Student: The target is a cyclic nucleotide-binding domain-containing protein: MHPLLTHITEQINITETEFAQSLEYFEQVHFKKKALVIRADELVDRQFFVLKGCLRSYLLDDQEREHTVQFAIENWWVSDFTAYFTGAKSILYVECLENCVLLSIHKSTLERLYKEVPTLEKFFRRKLENAFVSFQKRIISNLYKTAEERYQEFITNYPNIEQRVRNYQIASYLGITPESLSRIRKMSMNG

The starting binder is this nanobody: QVQLQESGGGLVQPGGSLRLSCAASGFTISHSEMSWVRQAPGEGREWVSSIVPNDDRTYYADSVKGRFTIARDNVKNTLYLLMDSLKSDDTAVYYCAKMGSGIGGSAELEYWGQGTQVTVSS

Computed backbone of the complex, before any changes:
Amino acid sequence: MHPLLTHITEQINITETEFAQSLEYFEQVHFKKKALVIRADELVDRQFFVLKGCLRSYLLDDQEREHTVQFAIENWWVSDFTAYFTGAKSILYVECLENCVLLSIHKSTLERLYKEVPTLEKFFRRKLENAFVSFQKRIISNLYKTAEERYQEFITNYPNIEQRVRNYQIASYLGITPESLSRIRKMSMNG
Amino acid sequence: QVQLQESGGGLVQPGGSLRLSCAASGFTISHSEMSWVRQAPGEGREWVSSIVPNDDRTYYADSVKGRFTIARDNVKNTLYLLMDSLKSDDTAVYYCAKMGSGIGGSAELEYWGQGTQVTVSS
């Protein structure tokens, strides 16, 4: 069974024929560690499903400091979705943190796929609803929770992530210094 | 419907061994990231081990490296945790969990079993 089929059937019913038809619209692409899948200031007309690997989305501010927006691992959909949906140029870099295998689909190709397999609109609607809930929870958490509480949420949300990404990238995601992250970790392990 | 059912917990002396099982139904276990998570009384949940989809890669918390082994049997659609050299600090309820998938957000462990109690006491 194809991993994308397993992922889709968690939310909707789809026939083997409909899946085979849908899969033809995707292109499997390979990226090496450190490669950029999306670059800031470029148009974004594709989204990606992660078959293997780990990715980070980040932006650079005017002083070239990195601000990590999210991580993505296997079975995730990743892009700069603001740019993708609005047609604006991306503000994000999407970087492979490992060698990655992704399924790529063009925006216009996905729109044609919805006409041929309408139940896929329901699938993506549900994914977007869940994503909205997750973003809202994160915004609320950032408004009033401590760095320790946000760290605990992070390791709950990404249970093996500390073994897949570098310390400074986690600190960037949490909006703290690497030194503060190290202190928080020591406190968690020692009690 | 995704279901996860843990078994194999029990009372064991320090230095002993146990094998936990998690029978999965409603999905193909090899296509999802699977994790063991434990919770001691009065504590938050602690990640123990994960096995990634479509790959043989496994990950372990530092507290269990070298003592615990995560494995899956794709024919039986079952996840295992082999626990050796058990310590009193390993006393907890152990949960099998399936990683949810995401789009532009966070991926939470979405499906949990009911848990199985492991007690390590002298």

Tutor: All structures and binding outcomes here are computed predictions, not measurements.

Student: Numbering sequentially along each chain, binder Thr28 in CDR1 grazes target Met1 and Thr6. What would you expect from T28A?

Tutor: Expect roughly unchanged binding, so the start remains our working design. Ala28 has no lasting contact, and a few contacts shift elsewhere. The threonine probably contributes little.

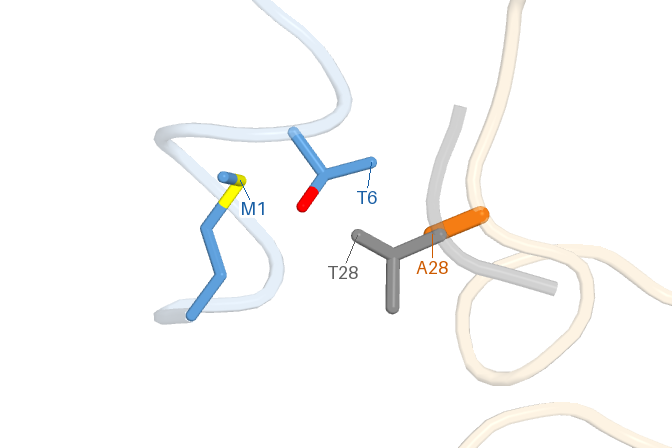
T28A beside target Met1 and Thr6, with the old side chain gray, the new one orange and target residues blue. Throughout, dashed lines are the polar contacts of just the one model drawn; the text goes by what most predictions agree on, which may be fewer bonds.

Student: Binder Tyr59 in CDR2 rests against target Asn160, Gln163 and Arg164. How does Y59D affect complex formation?

Tutor: Complex formation is predicted to be strongly disfavoured. The binder shifts, and Asp59 forms salt bridges with target Lys122 and Arg126 instead. A short, charged side chain probably cannot replace the ring's broad packing surface.

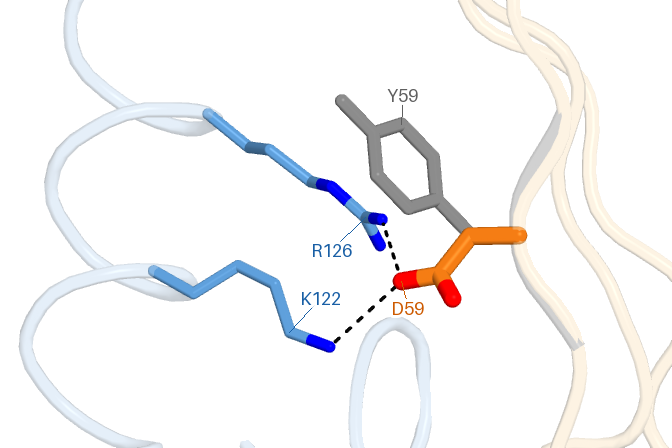
Y59D with target Lys122 and Arg126, the old binder overlaid on the new pose.

Student: Binder Ser50 in CDR2 touches target Asn160. Is S50R an improvement over the working design?

Tutor: No, it's predicted to be a large step backward. The binder cannot be placed reliably, so there are no new contacts to interpret. Arginine may simply be too large for the space serine occupies.

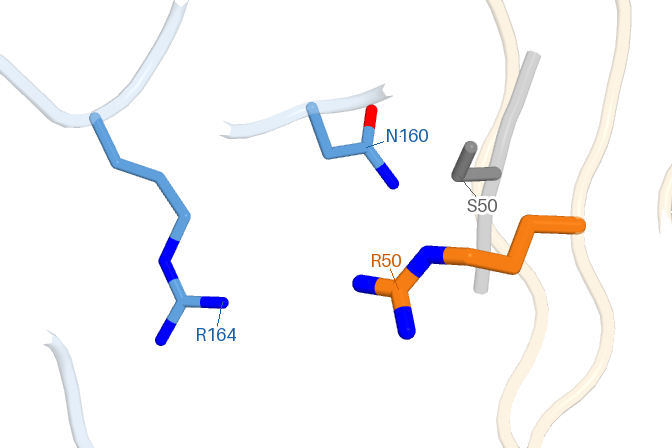
S50R with target Asn160 and Arg164.

Student: Binder Gly102 in CDR3 shares a backbone hydrogen bond with target Trp77. Would G102F bind more weakly or more strongly?

Tutor: More weakly, the prediction says. Phe102 keeps that bond and reaches target Asn130, Ala131 and Ser134, but binder Asp55 loses its salt bridge to target Lys52. Accommodating the ring may cost more than the added packing returns.

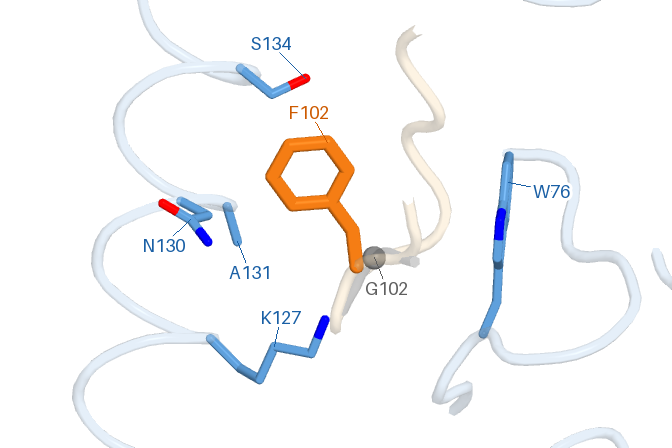
G102F among target Trp76, Lys127, Asn130, Ala131 and Ser134.

Student: Binder Gly104 in CDR3 skims target Gln70, Trp77, Phe81 and Phe135. Does G104T damage binding?

Tutor: It doesn't; predicted binding is stable. Thr104 leans on target Gln70 and makes a backbone hydrogen bond with Trp77. There seems to be room for a small side chain but no clear benefit, so glycine stays.

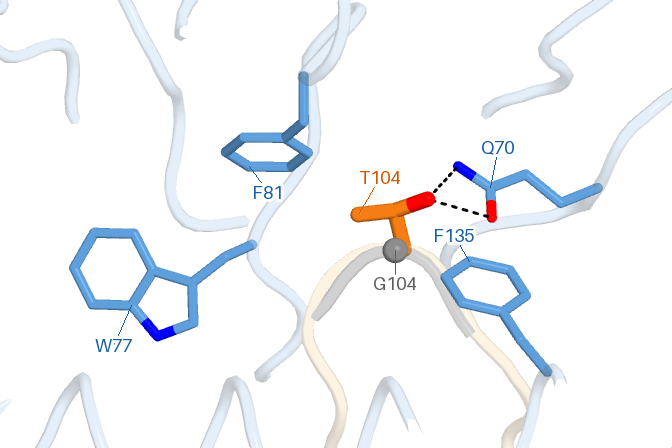
G104T with target Gln70, Trp77, Phe81 and Phe135.

Student: Binder Glu108 in CDR3 has no persistent target contact. Should E108Q bind worse than the working design?

Tutor: No, it is predicted to bind better, and the substitution is carried forward. Gln108 settles against target Asn157. Glutamine keeps the size but drops the charge, which probably makes it easier to shed water and lie against the target.

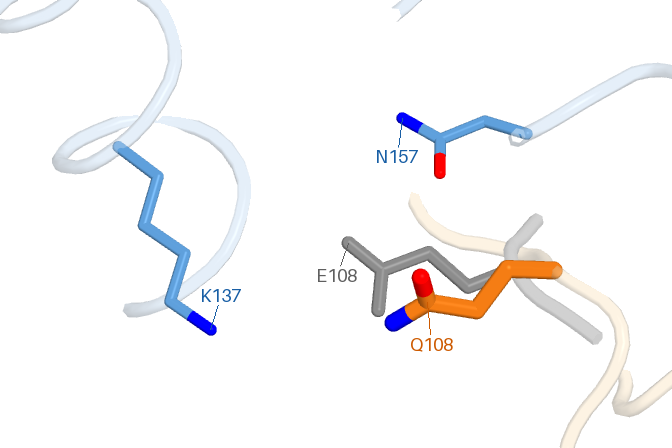
E108Q near target Lys137 and Asn157.

Student: Binder Glu33 in CDR1 lies near another negative charge, target Glu74. What would you expect from E33Q?

Tutor: Expect weaker binding. Gln33 only brushes target Ile73, Glu74, Asn75, Pro159 and Asn160, and binder Asn54 loses a hydrogen bond to the backbone of target Leu51. The glutamate's polar interactions may outweigh the apparent repulsion.

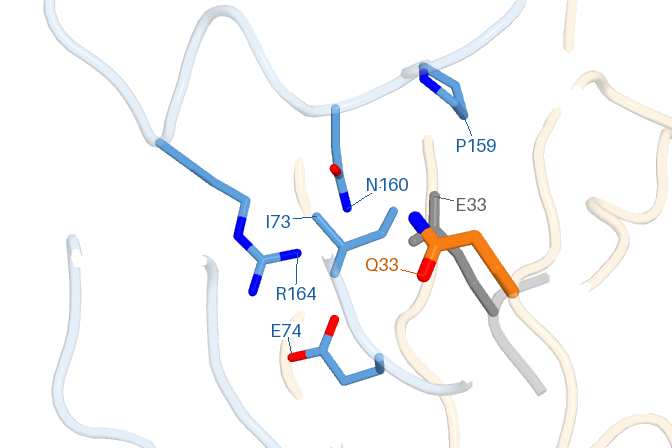
E33Q among target Ile73, Glu74, Pro159, Asn160 and Arg164.

Student: Binder Tyr59 still covers target Asn160, Gln163 and Arg164. What does Y59V do to complex formation?

Tutor: It is predicted to be strongly disfavoured. Val59 reaches only target Gln163, and binder Arg57 loses its salt bridge to target Glu74. Since both aspartate and valine fare badly, this position probably needs tyrosine's reach and flat ring, which hydrophobicity alone cannot replace.

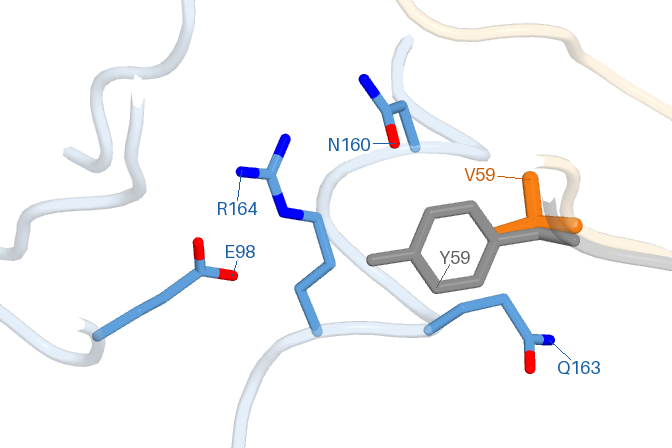
Y59V with target Glu98, Asn160, Gln163 and Arg164.

Student: Binder Ser35 in CDR1 makes no regular contact with the target. Is S35T an improvement?

Tutor: No, it's predicted to be on par, and serine stays. Thr35 just reaches target Pro159, probably too lightly for the extra methyl group to matter.

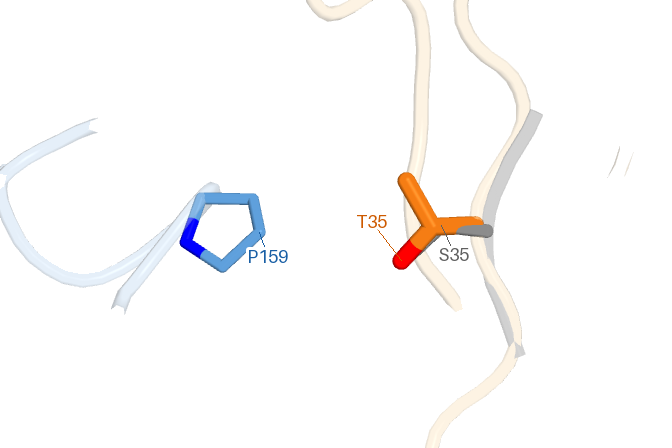
S35T near target Pro159.

Student: The backbone of binder Gly105 in CDR3 hydrogen-bonds to target Gln70. Would G105D bind more weakly or more strongly?

Tutor: Probably neither; predicted binding is roughly equal, so glycine stays. Asp105 forms a salt bridge with target Arg138 and hydrogen bonds with Tyr158, Tyr173 and, through its backbone, Ser134. The cost of stripping water from a charge may cancel those gains.

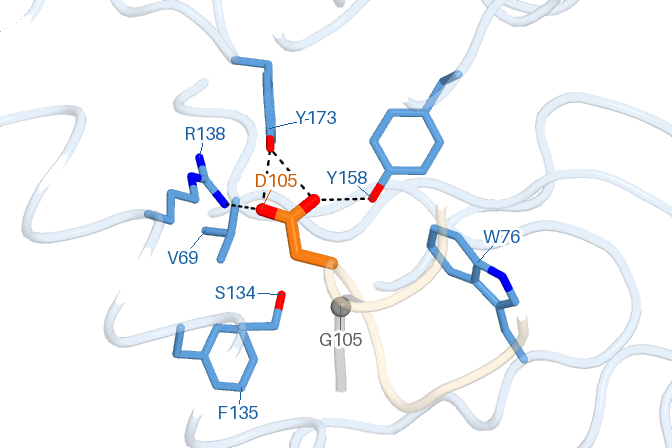
G105D with target residues including Ser134, Arg138, Tyr158 and Tyr173.

Student: Binder Ala107 in CDR3 sits against target Trp76. Does A107P damage binding?

Tutor: It doesn't; predicted binding improves, and the working design becomes E108Q+A107P. Pro107 nestles among target Phe71, Ile73, Trp76 and Tyr158. Binder Gly100, Ser106 and Leu109 gain hydrogen bonds to target Trp76, Tyr173 and Asn157, respectively. Proline likely fills this largely aromatic patch while stiffening the loop in a useful shape.

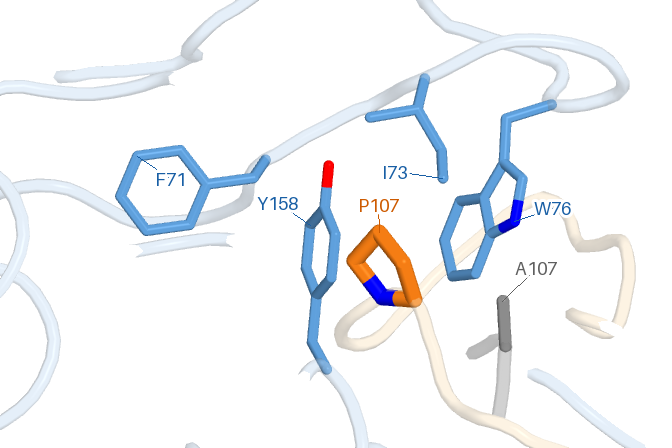
A107P among target Phe71, Ile73, Trp76 and Tyr158.

Student: Binder Leu109 in CDR3 now pairs its backbone with that of target Asn157 and touches Pro159. Should L109R bind worse?

Tutor: Yes, it is predicted to be far worse than the working design. Arg109 holds no lasting contact, and those hydrogen bonds from binder Gly100 and Ser106 disappear. Leucine's nonpolar contact may help anchor this stretch of the loop.

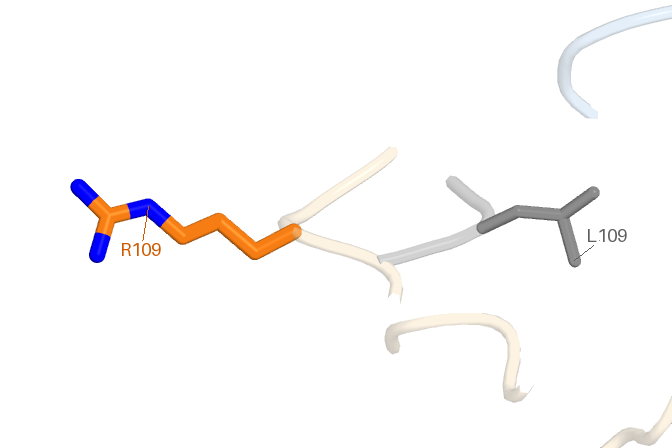
L109R, the old binder overlaid on the new pose, with no target residue close enough to draw.

Student: Binder Ser106 in CDR3 hydrogen-bonds to target Tyr173. What would you expect from S106P?

Tutor: Expect weaker binding. Pro106 meets target Ser134 and Phe135 but gives up the hydrogen bond. Losing the hydroxyl probably hurts, and adjacent prolines may overconstrain the loop.

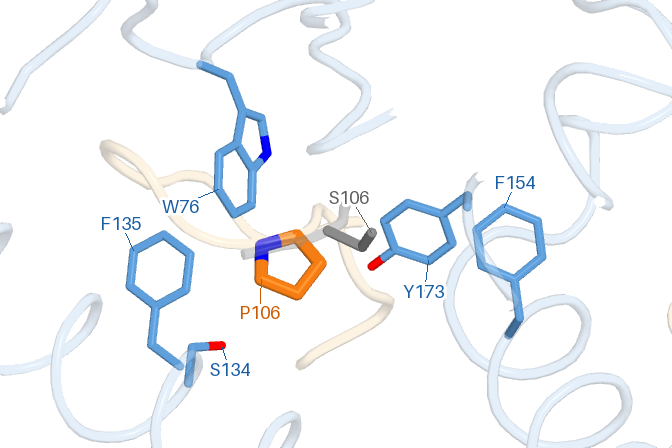
S106P with target Trp76, Ser134, Phe135, Phe154 and Tyr173.

Student: Binder Pro107 contacts target Phe71, Ile73, Trp76 and Tyr158. How does P107F affect complex formation?

Tutor: Complex formation is predicted to be disfavoured. Phe107 keeps target Trp76 and Tyr158 and adds Asn157, but loses Phe71 and Ile73. With proline ahead of both alanine and phenylalanine, compact fit and backbone shape seem to matter more than bulk.

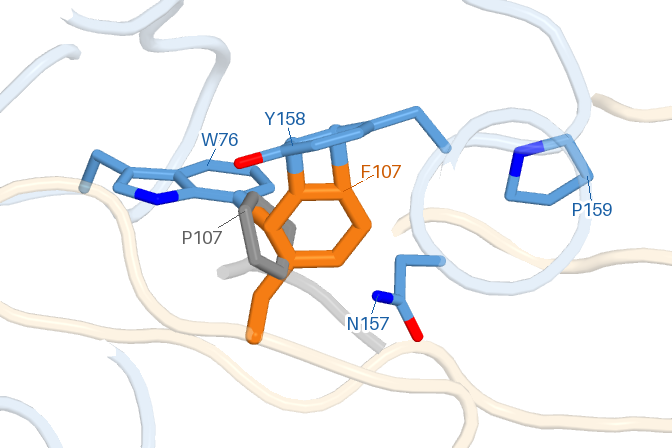
P107F with target Trp76, Asn157, Tyr158 and Pro159, the old binder overlaid on the new pose.

Student: Binder Val52 in CDR2 makes glancing contact with target Arg164. Is V52L an improvement?

Tutor: Yes, a predicted improvement, making the working design E108Q+A107P+V52L. Leu52 lies against target Arg164, and binder Glu33 gains a hydrogen bond to target Tyr158. Some contacts go, including binder Tyr59's with Arg164. Leucine's extra length probably lets it reach the arginine's nonpolar stem.

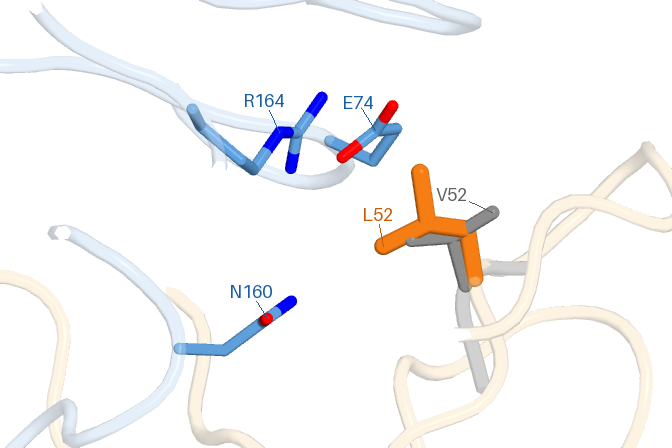
V52L with target Glu74, Asn160 and Arg164.

Student: In this working design, binder Leu109 still contacts target Asn157 and Pro159. Would L109R bind more weakly or more strongly here?

Tutor: More weakly, by prediction, though the drop is smaller than in the earlier trial. Arg109 again finds no stable partner, and binder Glu33 loses its links to target Tyr158 and Arg164. Both trials suggest that a long, charged side chain suits this spot poorly.

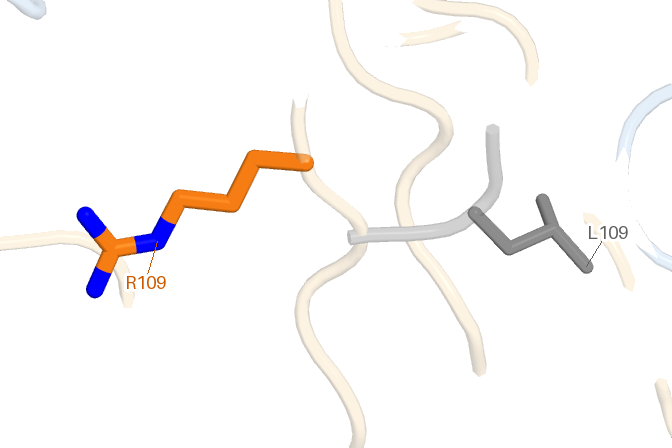
L109R in the Leu52 design, the old binder overlaid on the new pose, with no target residue close enough to draw.

Student: Binder Arg57 in CDR2 forms salt bridges with target Glu74 and Glu98, but also lies near the positive Arg164. Does R57W damage binding?

Tutor: It does; predicted binding suffers. Trp57 makes no sustained contact. Attraction to the glutamates probably outweighs repulsion from the target's arginine, and a neutral ring cannot supply it.

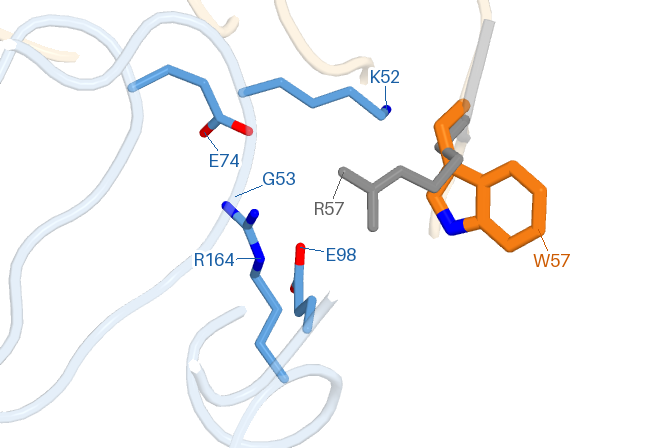
R57W with target Lys52, Gly53, Glu74, Glu98 and Arg164.

Student: Which design ranks highest overall?

Tutor: E108Q+A107P+V52L, which has a confidently modelled interface and is predicted to bind far better than the start. Its sequence is: QVQLQESGGGLVQPGGSLRLSCAASGFTISHSEMSWVRQAPGEGREWVSSILPNDDRTYYADSVKGRFTIARDNVKNTLYLLMDSLKSDDTAVYYCAKMGSGIGGSPQLEYWGQGTQVTVSS

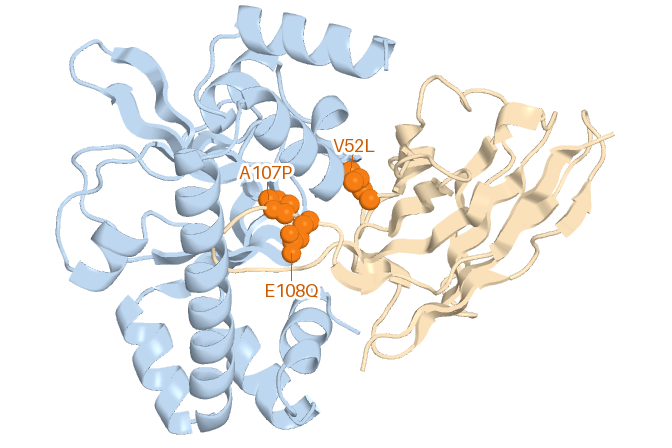
The whole final complex, with the target pale blue, the binder pale orange and the side chains changed by V52L, A107P and E108Q as orange spheres.

Student: What does this target want from a binder?

Tutor: In CDR3, the predictions favour a compact proline at 107 against target Ile73, Trp76 and Tyr158. Around it, they favour serine at 106 to hydrogen-bond with target Tyr173, neutral glutamine at 108 beside target Asn157, and leucine at 109 on target Pro159. Glycine is preferred to a bulky ring at 102.

In CDR2, they favour a small residue at 50 and tyrosine at 59 around target Asn160, leucine at 52 against target Arg164, and a positive charge at 57 for target Glu74 and Glu98. In CDR1, they favour keeping Glu33, which pairs with target Arg164 in the final design.

Binder His31 also covers the target's N-terminus, and binder Ile103 lies against target Trp77, Phe81, Lys127 and Leu128, though no trial tests either. The substitutions tried at binder positions 28, 35, 104 and 105 make little predicted difference, even where they add contacts.

The predictions argue against bulk at 50, 102 or 107, short replacements at 59, proline at 106, arginine at 109, and removing the charge at 33 or 57 merely because a like charge lies nearby.